# Reading an antibody interface on an Rpo operon protein

The surface this antibody Fv covers is mostly helical, with nonpolar side chains and threonines lying among arginines and glutamates. It belongs to an Rpo operon protein from Haloarculaceae.

Target sequence: MEYEAVLDFAYDDSDSAALIEGSVAQEIAEIEGDRTRARLDRDGDTLSITIAAADPVALRAGMTTWTTLVEVAERAGGV

Starting antibody: VH: QVQLVQSGAEVKKPGASVKVSCKAFGYNFLPAIIHWVRQAPGQGLEWVGWISENKGDTNYAQKFQGRVTMTRDTSISTAYMELSRLRSDDTAVYYCARRGLNSEALGIWGQGTMVTVSS VL: DIQMTQSPSSVSASVGDRVTIACRASESIDGFLNWYQQRPGKAPQLLIYAADLLESGVPSRFSGSGSGTDFTLTINSLQPEDFATYYCQQTQDDSWTFGGGTKLEIK

In silico complex, binder last:
Amino acid sequence: MEYEAVLDFAYDDSDSAALIEGSVAQEIAEIEGDRTRARLDRDGDTLSITIAAADPVALRAGMTTWTTLVEVAERAGGV
Amino acid sequence: QVQLVQSGAEVKKPGASVKVSCKAFGYNFLPAIIHWVRQAPGQGLEWVGWISENKGDTNYAQKFQGRVTMTRDTSISTAYMELSRLRSDDTAVYYCARRGLNSEALGIWGQGTMVTVSS
Amino acid sequence: DIQMTQSPSSVSASVGDRVTIACRASESIDGFLNWYQQRPGKAPQLLIYAADLLESGVPSRFSGSGSGTDFTLTINSLQPEDFATYYCQQTQDDSWTFGGGTKLEIK
């Protein structure tokens, strides 16, 4: 895929980052399609979501979708 | 399968307000952005704005700024559009539609709600 | 706002014909363009998104092309169920706009 973005989410501690990672990881298969892929990486207190997309429209839509999912997980987890 | 069902037709007088509902069914855990689009009789489609169901954020077309309010009730999967200070040229079918997860396109539409504004 | 101009406003064609509908943006919208079909008395339905990608379940006789300011919708081998009005729509900026529509009538 020719287009890529990295979304970084910083938390106060590694337990918070791990909680969010676990919550959003469950949604990868339901979000991914033939035009987008997502990869989660965590380095301590920072969660990174790498979005790969076939075109700019899919990239921009995917960035909005993943940002919204993280926000939902943060509210649900009290982070 | 996801489905959007809107409230029934409304007849209003100039100066009144109308509130249209849009209830989602068959909804999986997915972020939802609901758009509102209207169509006056015999005319084309006109974008009104959108609301994020989870965040409550809104974005309105400038033409409707100050007259439209979009809200939601996440406990019943329902979005609302309220239009105030109605006038006869607000007579239209009002549609809700859901944005795609991997597109900026409206793939799922409600059946439409006819709002008639007449003296 | 970005203005979207469709042409023609109406077209008559026979079953089996190839029909092309044009849409032009007042400024570049890259590939942020959708096409919708609206049959009489029905809600619009998405046909094409991102300028040239078919929505699931849309017949392969529909195709989209273009980028920047000039876009086309093509129907190869027109069928009776294609009698409808077609709208283009841009999503490049925060204020989405539709074209004025093109009514397709079957001879």
């Amino acid at each position: 895929m020719e287009y890529e973005a990295v979304l970084d989410f910083a938390y106060d501690d590694s337990d918070s980052a791990a909680l969010i990672e676990g919550s959003v990881a469950q949604e990868i298969a339901e979000i991914e399609g033939d035009r987008t892929r997502a990869r989660l990486d965590r380095d301590g207190d920072t969660l990174s979501i790498t979005i790969a997309a076939a075109d700019p429209v899919a990239l921009r839509a995917g960035m909005t979708t993943w940002t919204t999912l993280v926000e939902v997980a943060e509210r649900a987890g009290g982070v | 399968q996801v489905q959007l069902v809107q409230s029934g037709a409304e007849v209003k007088k100039p100066g009144a307000s109308v509130k249209v509902s849009c209830k989602a069914f068959g909804y999986n855990f997915l972020p939802a952005i609901i758009h509102w689009v209207r169509q006056a009789p015999g005319q084309g489609l006109e974008w009104v704005g959108w609301i994020s169901e989870n965040k409550g954020d809104t974005n309105y077309a400038q033409k409707f700024q100050g007259r439209v309010t979009m809200t939601r009730d996440t406990s019943i999967s329902t979005a609302y559009m309220e239009l105030s200070r109605l006038r006869s040229d607000d007579t239209a079918v009002y549609y809700c539609a859901r944005r795609g997860l991997n597109s900026e396109a409206l793939g799922i539409w409600g059946q439409g709600t006819m709002v008639t504004v007449s003296s | 706002d970005i203005q979207m101009t469709q042409s023609p406003s109406s077209v008559s064609a026979s079953v089996g014909d190839r029909v092309t509908i044009a849409c032009r943006a007042s400024e570049s919208i890259d590939g942020f363009l959708n096409w919708y079909q609206q049959r009489p008395g029905k809600a619009p339905q998405l046909l094409i998104y991102a300028a040239d990608l078919l929505e699931s379940g849309v017949p392969s006789r529909f195709s989209g092309s273009g980028s920047g300011t000039d876009f086309t919708l093509t129907i190869n081998s027109l069928q009776p169920e294609d009698f409808a009005t077609y709208y283009c729509q841009q999503t490049q900026d925060d204020s989405w706009t539709f074209g004025g529509g093109t009514k397709l009538e079957i001879k």

Every structure and binding change here is computed, not measured. Numbering is sequential along each chain, and antibody residues are marked heavy or light. Each step modifies the parent sequence, the best design so far.

## Tyrosine in place of light Phe32

Would this substitution loosen the antibody's grip? Yes, its predicted grip loosens. Light Phe32, in CDR-L1, rests against target Pro56, Val57 and Arg60. An added hydroxyl may fit poorly there, but the variant cannot be placed reliably. Phenylalanine stays.

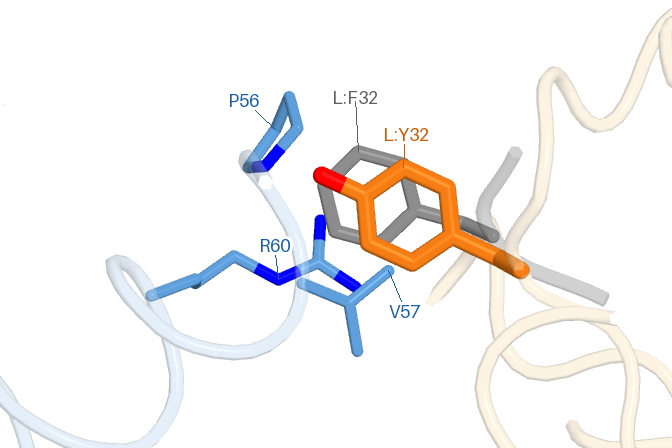
Tyrosine (orange) in place of light Phe32 (gray), with target Pro56, Val57 and Arg60 (blue). In every panel, a dashed line is a polar contact in that particular model; the description keeps to bonds found in a majority of the models.

## Lysine in place of heavy Ser52

How does binding respond to this CDR-H2 lysine? Predicted binding improves, and lysine is carried forward. Serine makes no consistent contact, while lysine grazes target Thr68. Its positive charge may suit nearby target Glu71, although heavy Lys55 loses its salt bridge to that glutamate.

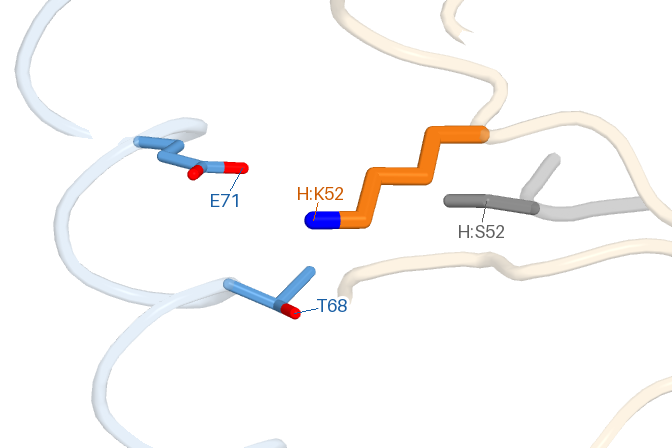
Lysine in place of heavy Ser52, with target Thr68 and Glu71.

## Tyrosine in place of light Gly31

Is binding diminished by a ring at this CDR-L1 position? Yes, in the prediction, so glycine stays. Glycine only brushes target Val57. Tyrosine may crowd the site or strain the loop, but its modelled placement is too uncertain to tell.

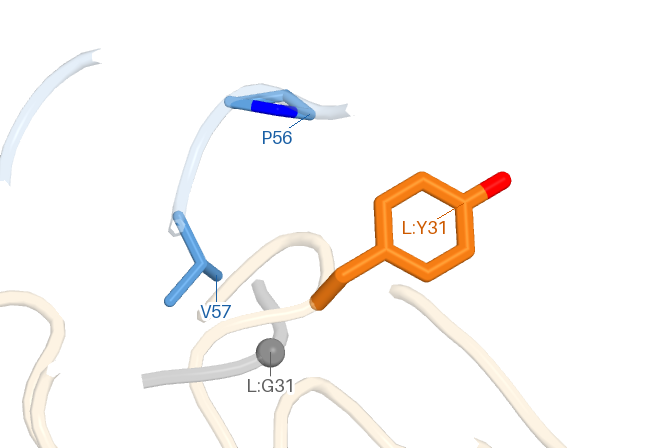
Tyrosine in place of light Gly31, with target Pro56 and Val57.

## Tryptophan in place of light Phe32

Is a larger ring an upgrade or a downgrade? A large predicted downgrade, and it is dropped. No dependable bound arrangement emerges, perhaps because tryptophan overfills the space phenylalanine occupies against target Pro56, Val57 and Arg60.

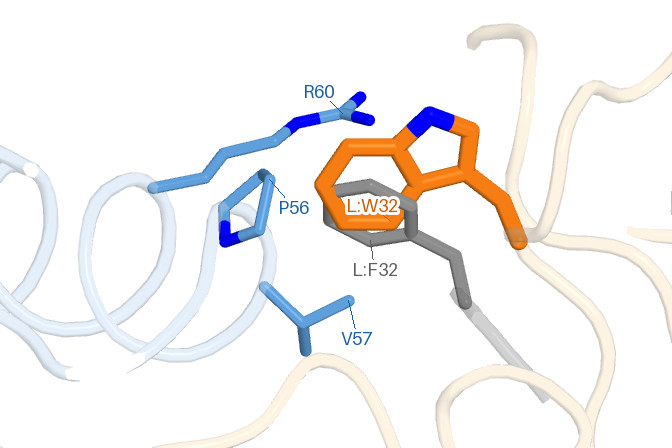
Tryptophan in place of light Phe32, with target Pro56, Val57 and Arg60.

## Isoleucine in place of heavy Pro31

Does this CDR-H1 substitution leave binding better or worse? Better, as modelled, and isoleucine joins the parent sequence. Both residues lie against target Thr68 and Leu69, so the contacts alone do not explain the gain. A branched hydrocarbon may fit that surface more closely.

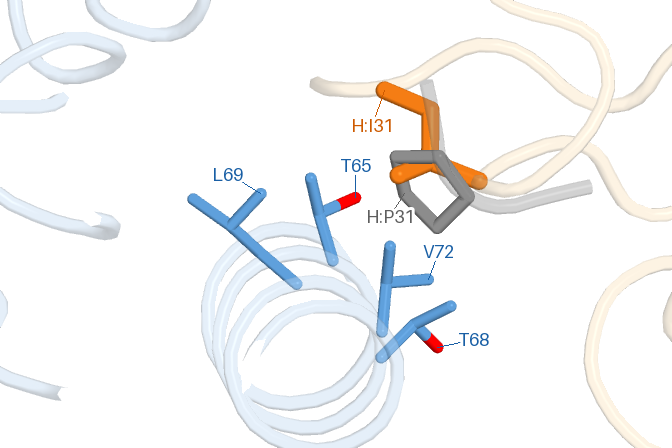
Isoleucine in place of heavy Pro31, with target Thr65, Thr68, Leu69 and Val72.

## Glycine in place of light Phe32, threonine in place of light Leu53

Would this pair cost the antibody some grip? Yes, the computed grip weakens, and neither is kept. In CDR-L2, threonine leans on target Arg35 as leucine does. Glycine merely skims target Val57, and the backbones of light Thr91 and Gln92 lose their hydrogen bonds to target Arg60. The missing ring is a plausible cause, though this step does not isolate it.

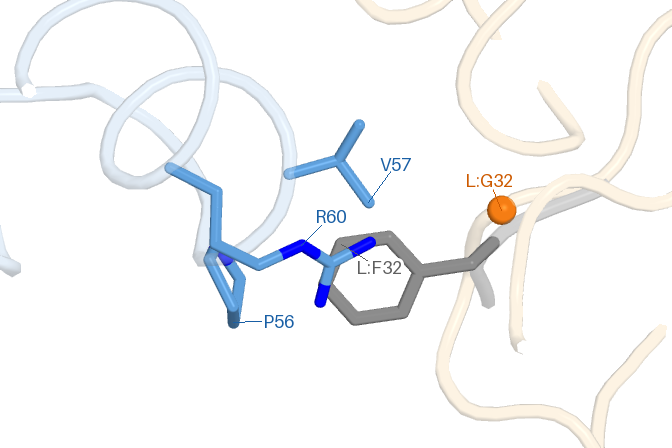
Glycine in place of light Phe32, with target Pro56, Val57 and Arg60.

## Tryptophan in place of light Phe32, alongside heavy Ile31

What does tryptophan do in the updated parent sequence? It again greatly impairs predicted binding and is dropped. Phenylalanine's packing gives way to no trustworthy arrangement, so heavy Ile31 apparently cannot compensate.

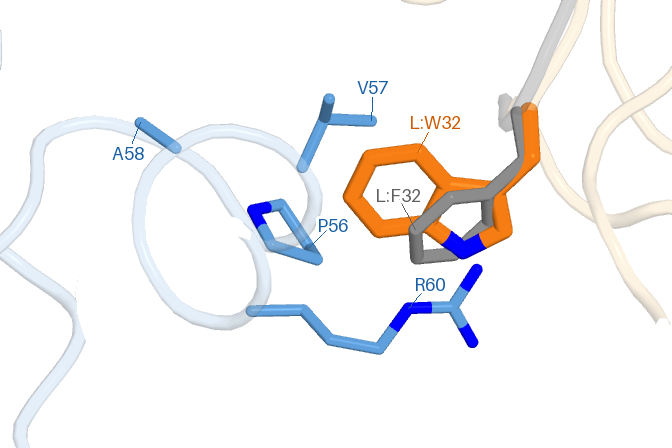
Tryptophan in place of light Phe32, laid onto the earlier design's pose, with target Pro56, Val57, Ala58 and Arg60.

## Histidine in place of heavy Arg99

Does this CDR-H3 substitution diminish binding? Yes, modelled binding falls, and arginine stays. In this parent sequence arginine only grazes target Thr64, and histidine makes no lasting contact. That small difference explains little, though arginine's reach or charge may matter.

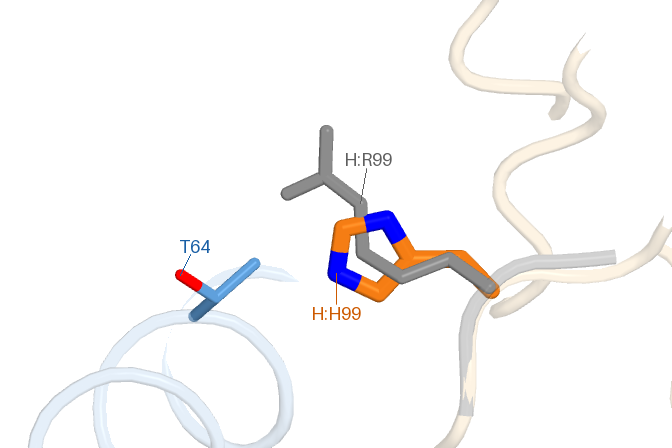
Histidine in place of heavy Arg99, with target Thr64.

## Leucine in place of light Phe32

Is leucine an upgrade or a downgrade? A steep computed downgrade, so it is set aside. Where phenylalanine packs, leucine scarcely reaches target Val57 and Arg60, and the backbone hydrogen bonds from light Thr91 and Gln92 to that arginine disappear. Hydrophobicity alone seems insufficient; the flat ring may hold the arginine in position.

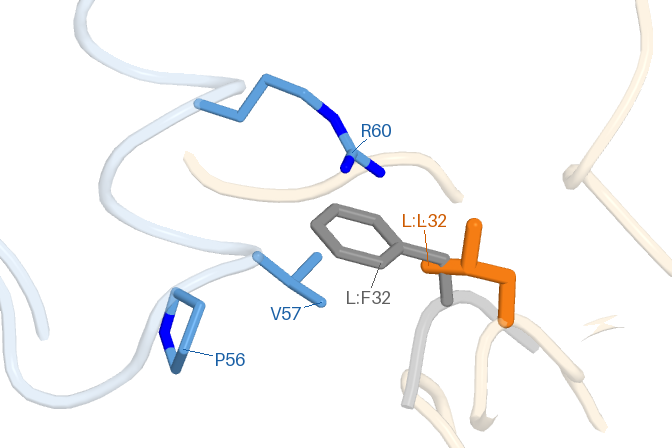
Leucine in place of light Phe32, with target Pro56, Val57 and Arg60.

## Valine in place of heavy Asn54

Is binding better or worse with valine in CDR-H2? Better by prediction, and valine is kept. Asparagine touches target Val72 and hydrogen-bonds to target Arg75 through both side chain and backbone. Valine keeps the backbone bond and nestles against target Glu71 and Val72. Nonpolar packing appears to be worth more here than the lost bond.

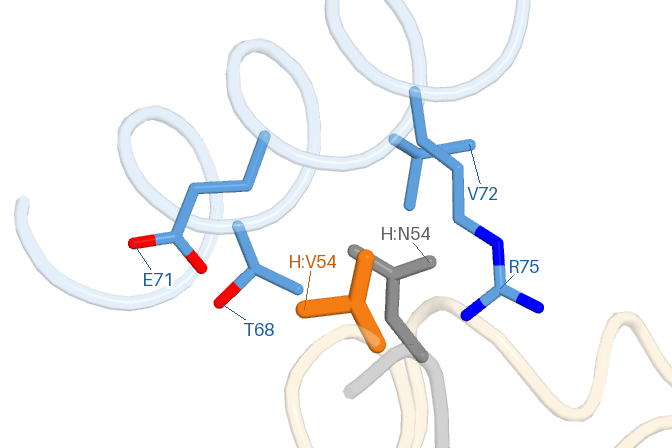
Valine in place of heavy Asn54, with target Thr68, Glu71, Val72 and Arg75.

## Asparagine in place of light Leu53

Would a polar residue here loosen the grip? No, the expected grip is about the same, and the parent sequence stands. Asparagine retains leucine's packing against target Arg35 and adds a hydrogen bond. Heavy Asn102, however, loses its backbone bond to that arginine, perhaps cancelling the benefit.

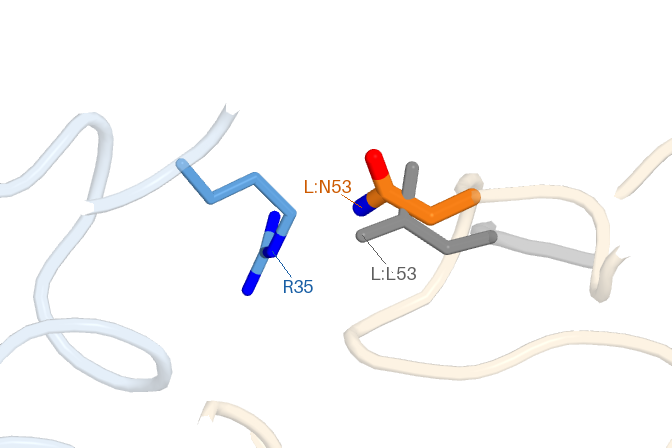
Asparagine in place of light Leu53, with target Arg35.

## Serine in place of heavy Lys55, asparagine in place of light Leu53

How does this pair affect binding? Computed binding improves, and both are carried forward. In CDR-H2, lysine lies against target Glu71, whereas serine only skims target Glu71 and Arg75. Heavy Arg72 also no longer sits near the like charge of target Arg75, which may ease repulsion. Light Asn53 trades leucine's packing against target Arg35 for a hydrogen bond. Since asparagine alone makes little difference, the gain probably comes from serine or from the combination.

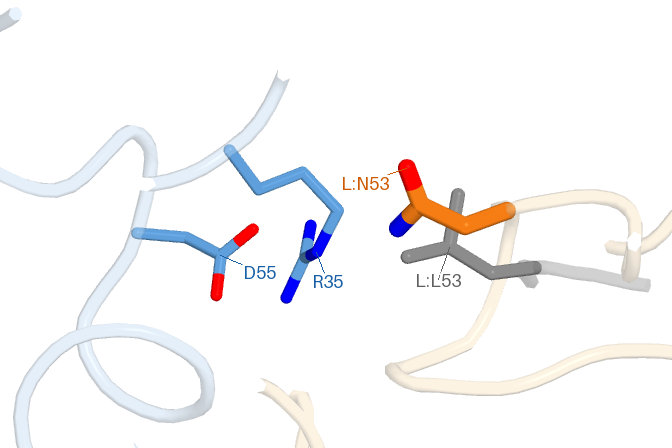
Asparagine in place of light Leu53, with target Arg35 and Asp55.

## Tyrosine in place of light Phe32, leucine in place of light Thr91

Is binding diminished when these come together? Yes, predicted binding drops, and neither is kept. Tyrosine meets target Val57 and Arg60 but misses Pro56, while leucine, in CDR-L3, preserves the backbone bond to target Arg60. Heavy Arg99, which contacts target Ala61 and Thr64 in this parent sequence, lets go of both. The two substitutions' effects cannot be separated here.

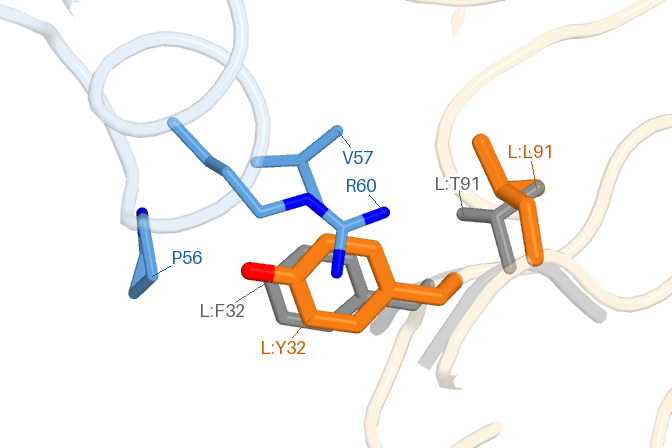
Tyrosine in place of light Phe32 and leucine in place of light Thr91, with target Pro56, Val57 and Arg60.

## Tyrosine in place of light Gln92

Is this CDR-L3 substitution an upgrade or a downgrade? Neither; it is modelled as a sideways move, and glutamine stays. Both residues hydrogen-bond to target Arg60 through the backbone, which probably explains the tolerance.

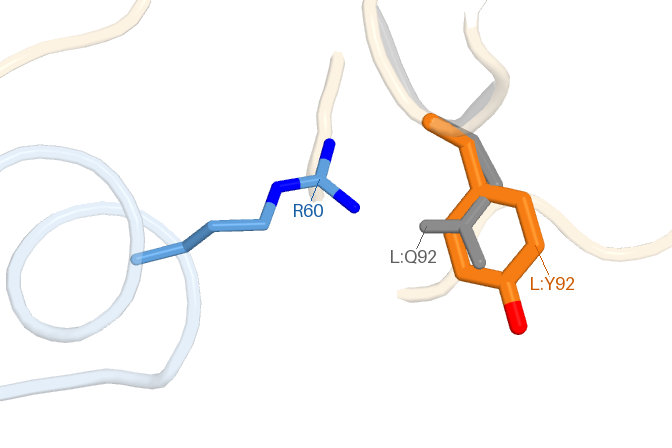
Tyrosine in place of light Gln92, with target Arg60.

## Glutamine in place of light Phe32

Does glutamine leave binding better or worse? Far worse in the prediction, so phenylalanine remains. Packing against target Pro56, Val57 and Arg60 dwindles to glancing contact with the latter two, and light Gln92 loses its backbone bond to the arginine. A flexible amide seems a poor substitute for the ring.

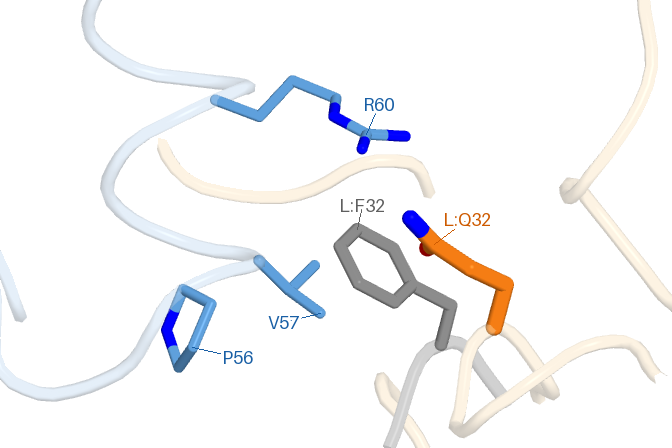
Glutamine in place of light Phe32, with target Pro56, Val57 and Arg60.

## Asparagine in place of heavy Val54

Would returning to asparagine loosen the grip? Yes, the modelled grip slackens, and valine stays. Asparagine keeps contact with target Val72 but not Glu71. Heavy Lys52 also loses its hydrogen bond to target Thr68 and its salt bridge with target Glu71, suggesting that valine helps seat its neighbour.

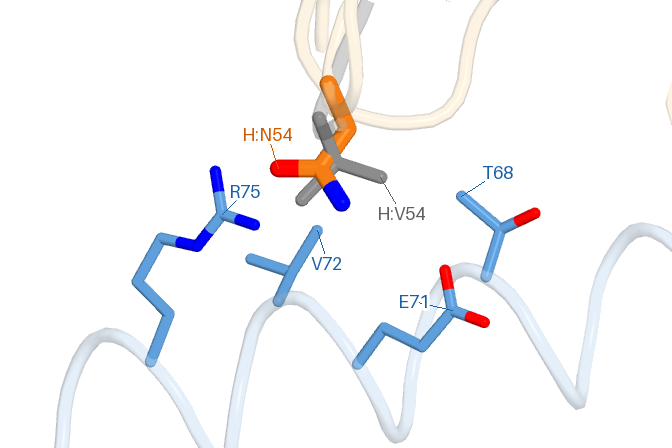
Asparagine in place of heavy Val54, with target Thr68, Glu71, Val72 and Arg75.

## Glutamate in place of heavy Lys52, glycine in place of heavy Ser103

What becomes of binding with this pair? Predicted binding is severely impaired, and both are dropped. Glutamate still hydrogen-bonds to target Thr68, but puts a negative charge beside target Glu71, where lysine forms a salt bridge. Glycine, like serine, hardly meets target Ala61, yet its CDR-H3 neighbours heavy Arg99 and Asn102 lose hydrogen bonds. Repulsion and a looser loop could both contribute.

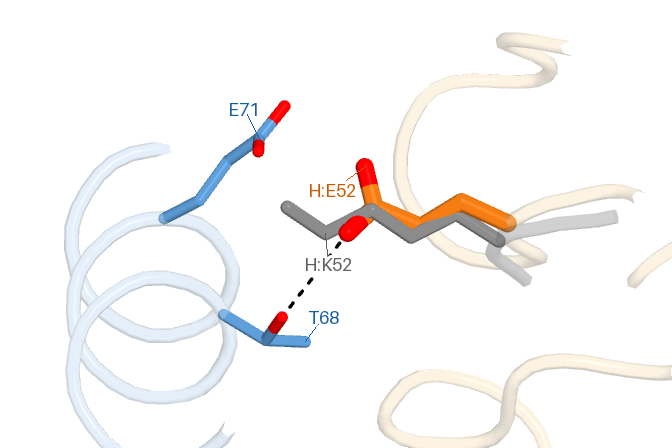
Glutamate in place of heavy Lys52, with target Thr68 and Glu71.

## The resulting design and what the target wants

The best design is predicted to bind far better than the start. It carries heavy Ile31, Lys52, Val54 and Ser55, together with light Asn53.

Final antibody: VH: QVQLVQSGAEVKKPGASVKVSCKAFGYNFLIAIIHWVRQAPGQGLEWVGWIKEVSGDTNYAQKFQGRVTMTRDTSISTAYMELSRLRSDDTAVYYCARRGLNSEALGIWGQGTMVTVSS VL: DIQMTQSPSSVSASVGDRVTIACRASESIDGFLNWYQQRPGKAPQLLIYAADNLESGVPSRFSGSGSGTDFTLTINSLQPEDFATYYCQQTQDDSWTFGGGTKLEIK

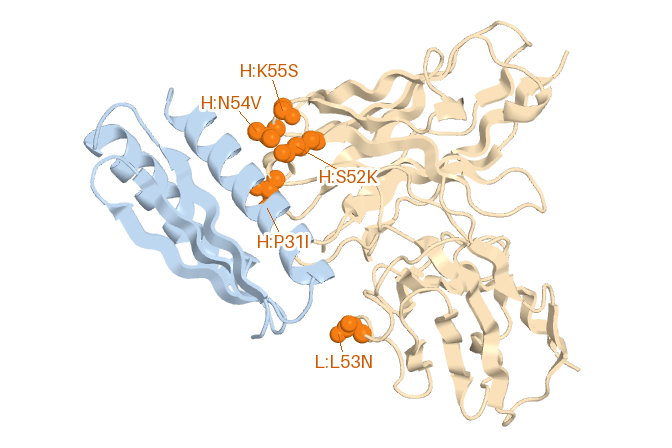
The whole final complex, with the target pale blue, the antibody pale orange and side chains that differ from the start as orange spheres.

On the light chain, the predictions favor phenylalanine at position 32, against target Pro56, Val57 and Arg60. Light positions 91 and 92 hold that arginine through their backbones, while light 53 accepts leucine or asparagine beside target Arg35.

On the heavy chain, they favor branched nonpolar side chains at 31 and 54, against target Leu69 and Val72 respectively, and lysine at 52, facing target Thr68 and Glu71. Serine suits heavy 55, at least alongside light Asn53. In CDR-H3, heavy Arg99 and the backbone of heavy Leu101 hydrogen-bond to target Thr65, heavy Asn102 bonds to target Ile31 and Thr36, and heavy Glu104 pairs with target Arg60.

The predictions argue against replacing light Phe32, since every variant that does so fares worse. They also disfavor tyrosine at light 31, histidine at heavy 99, asparagine at heavy 54, and glutamate at heavy 52 combined with glycine at heavy 103.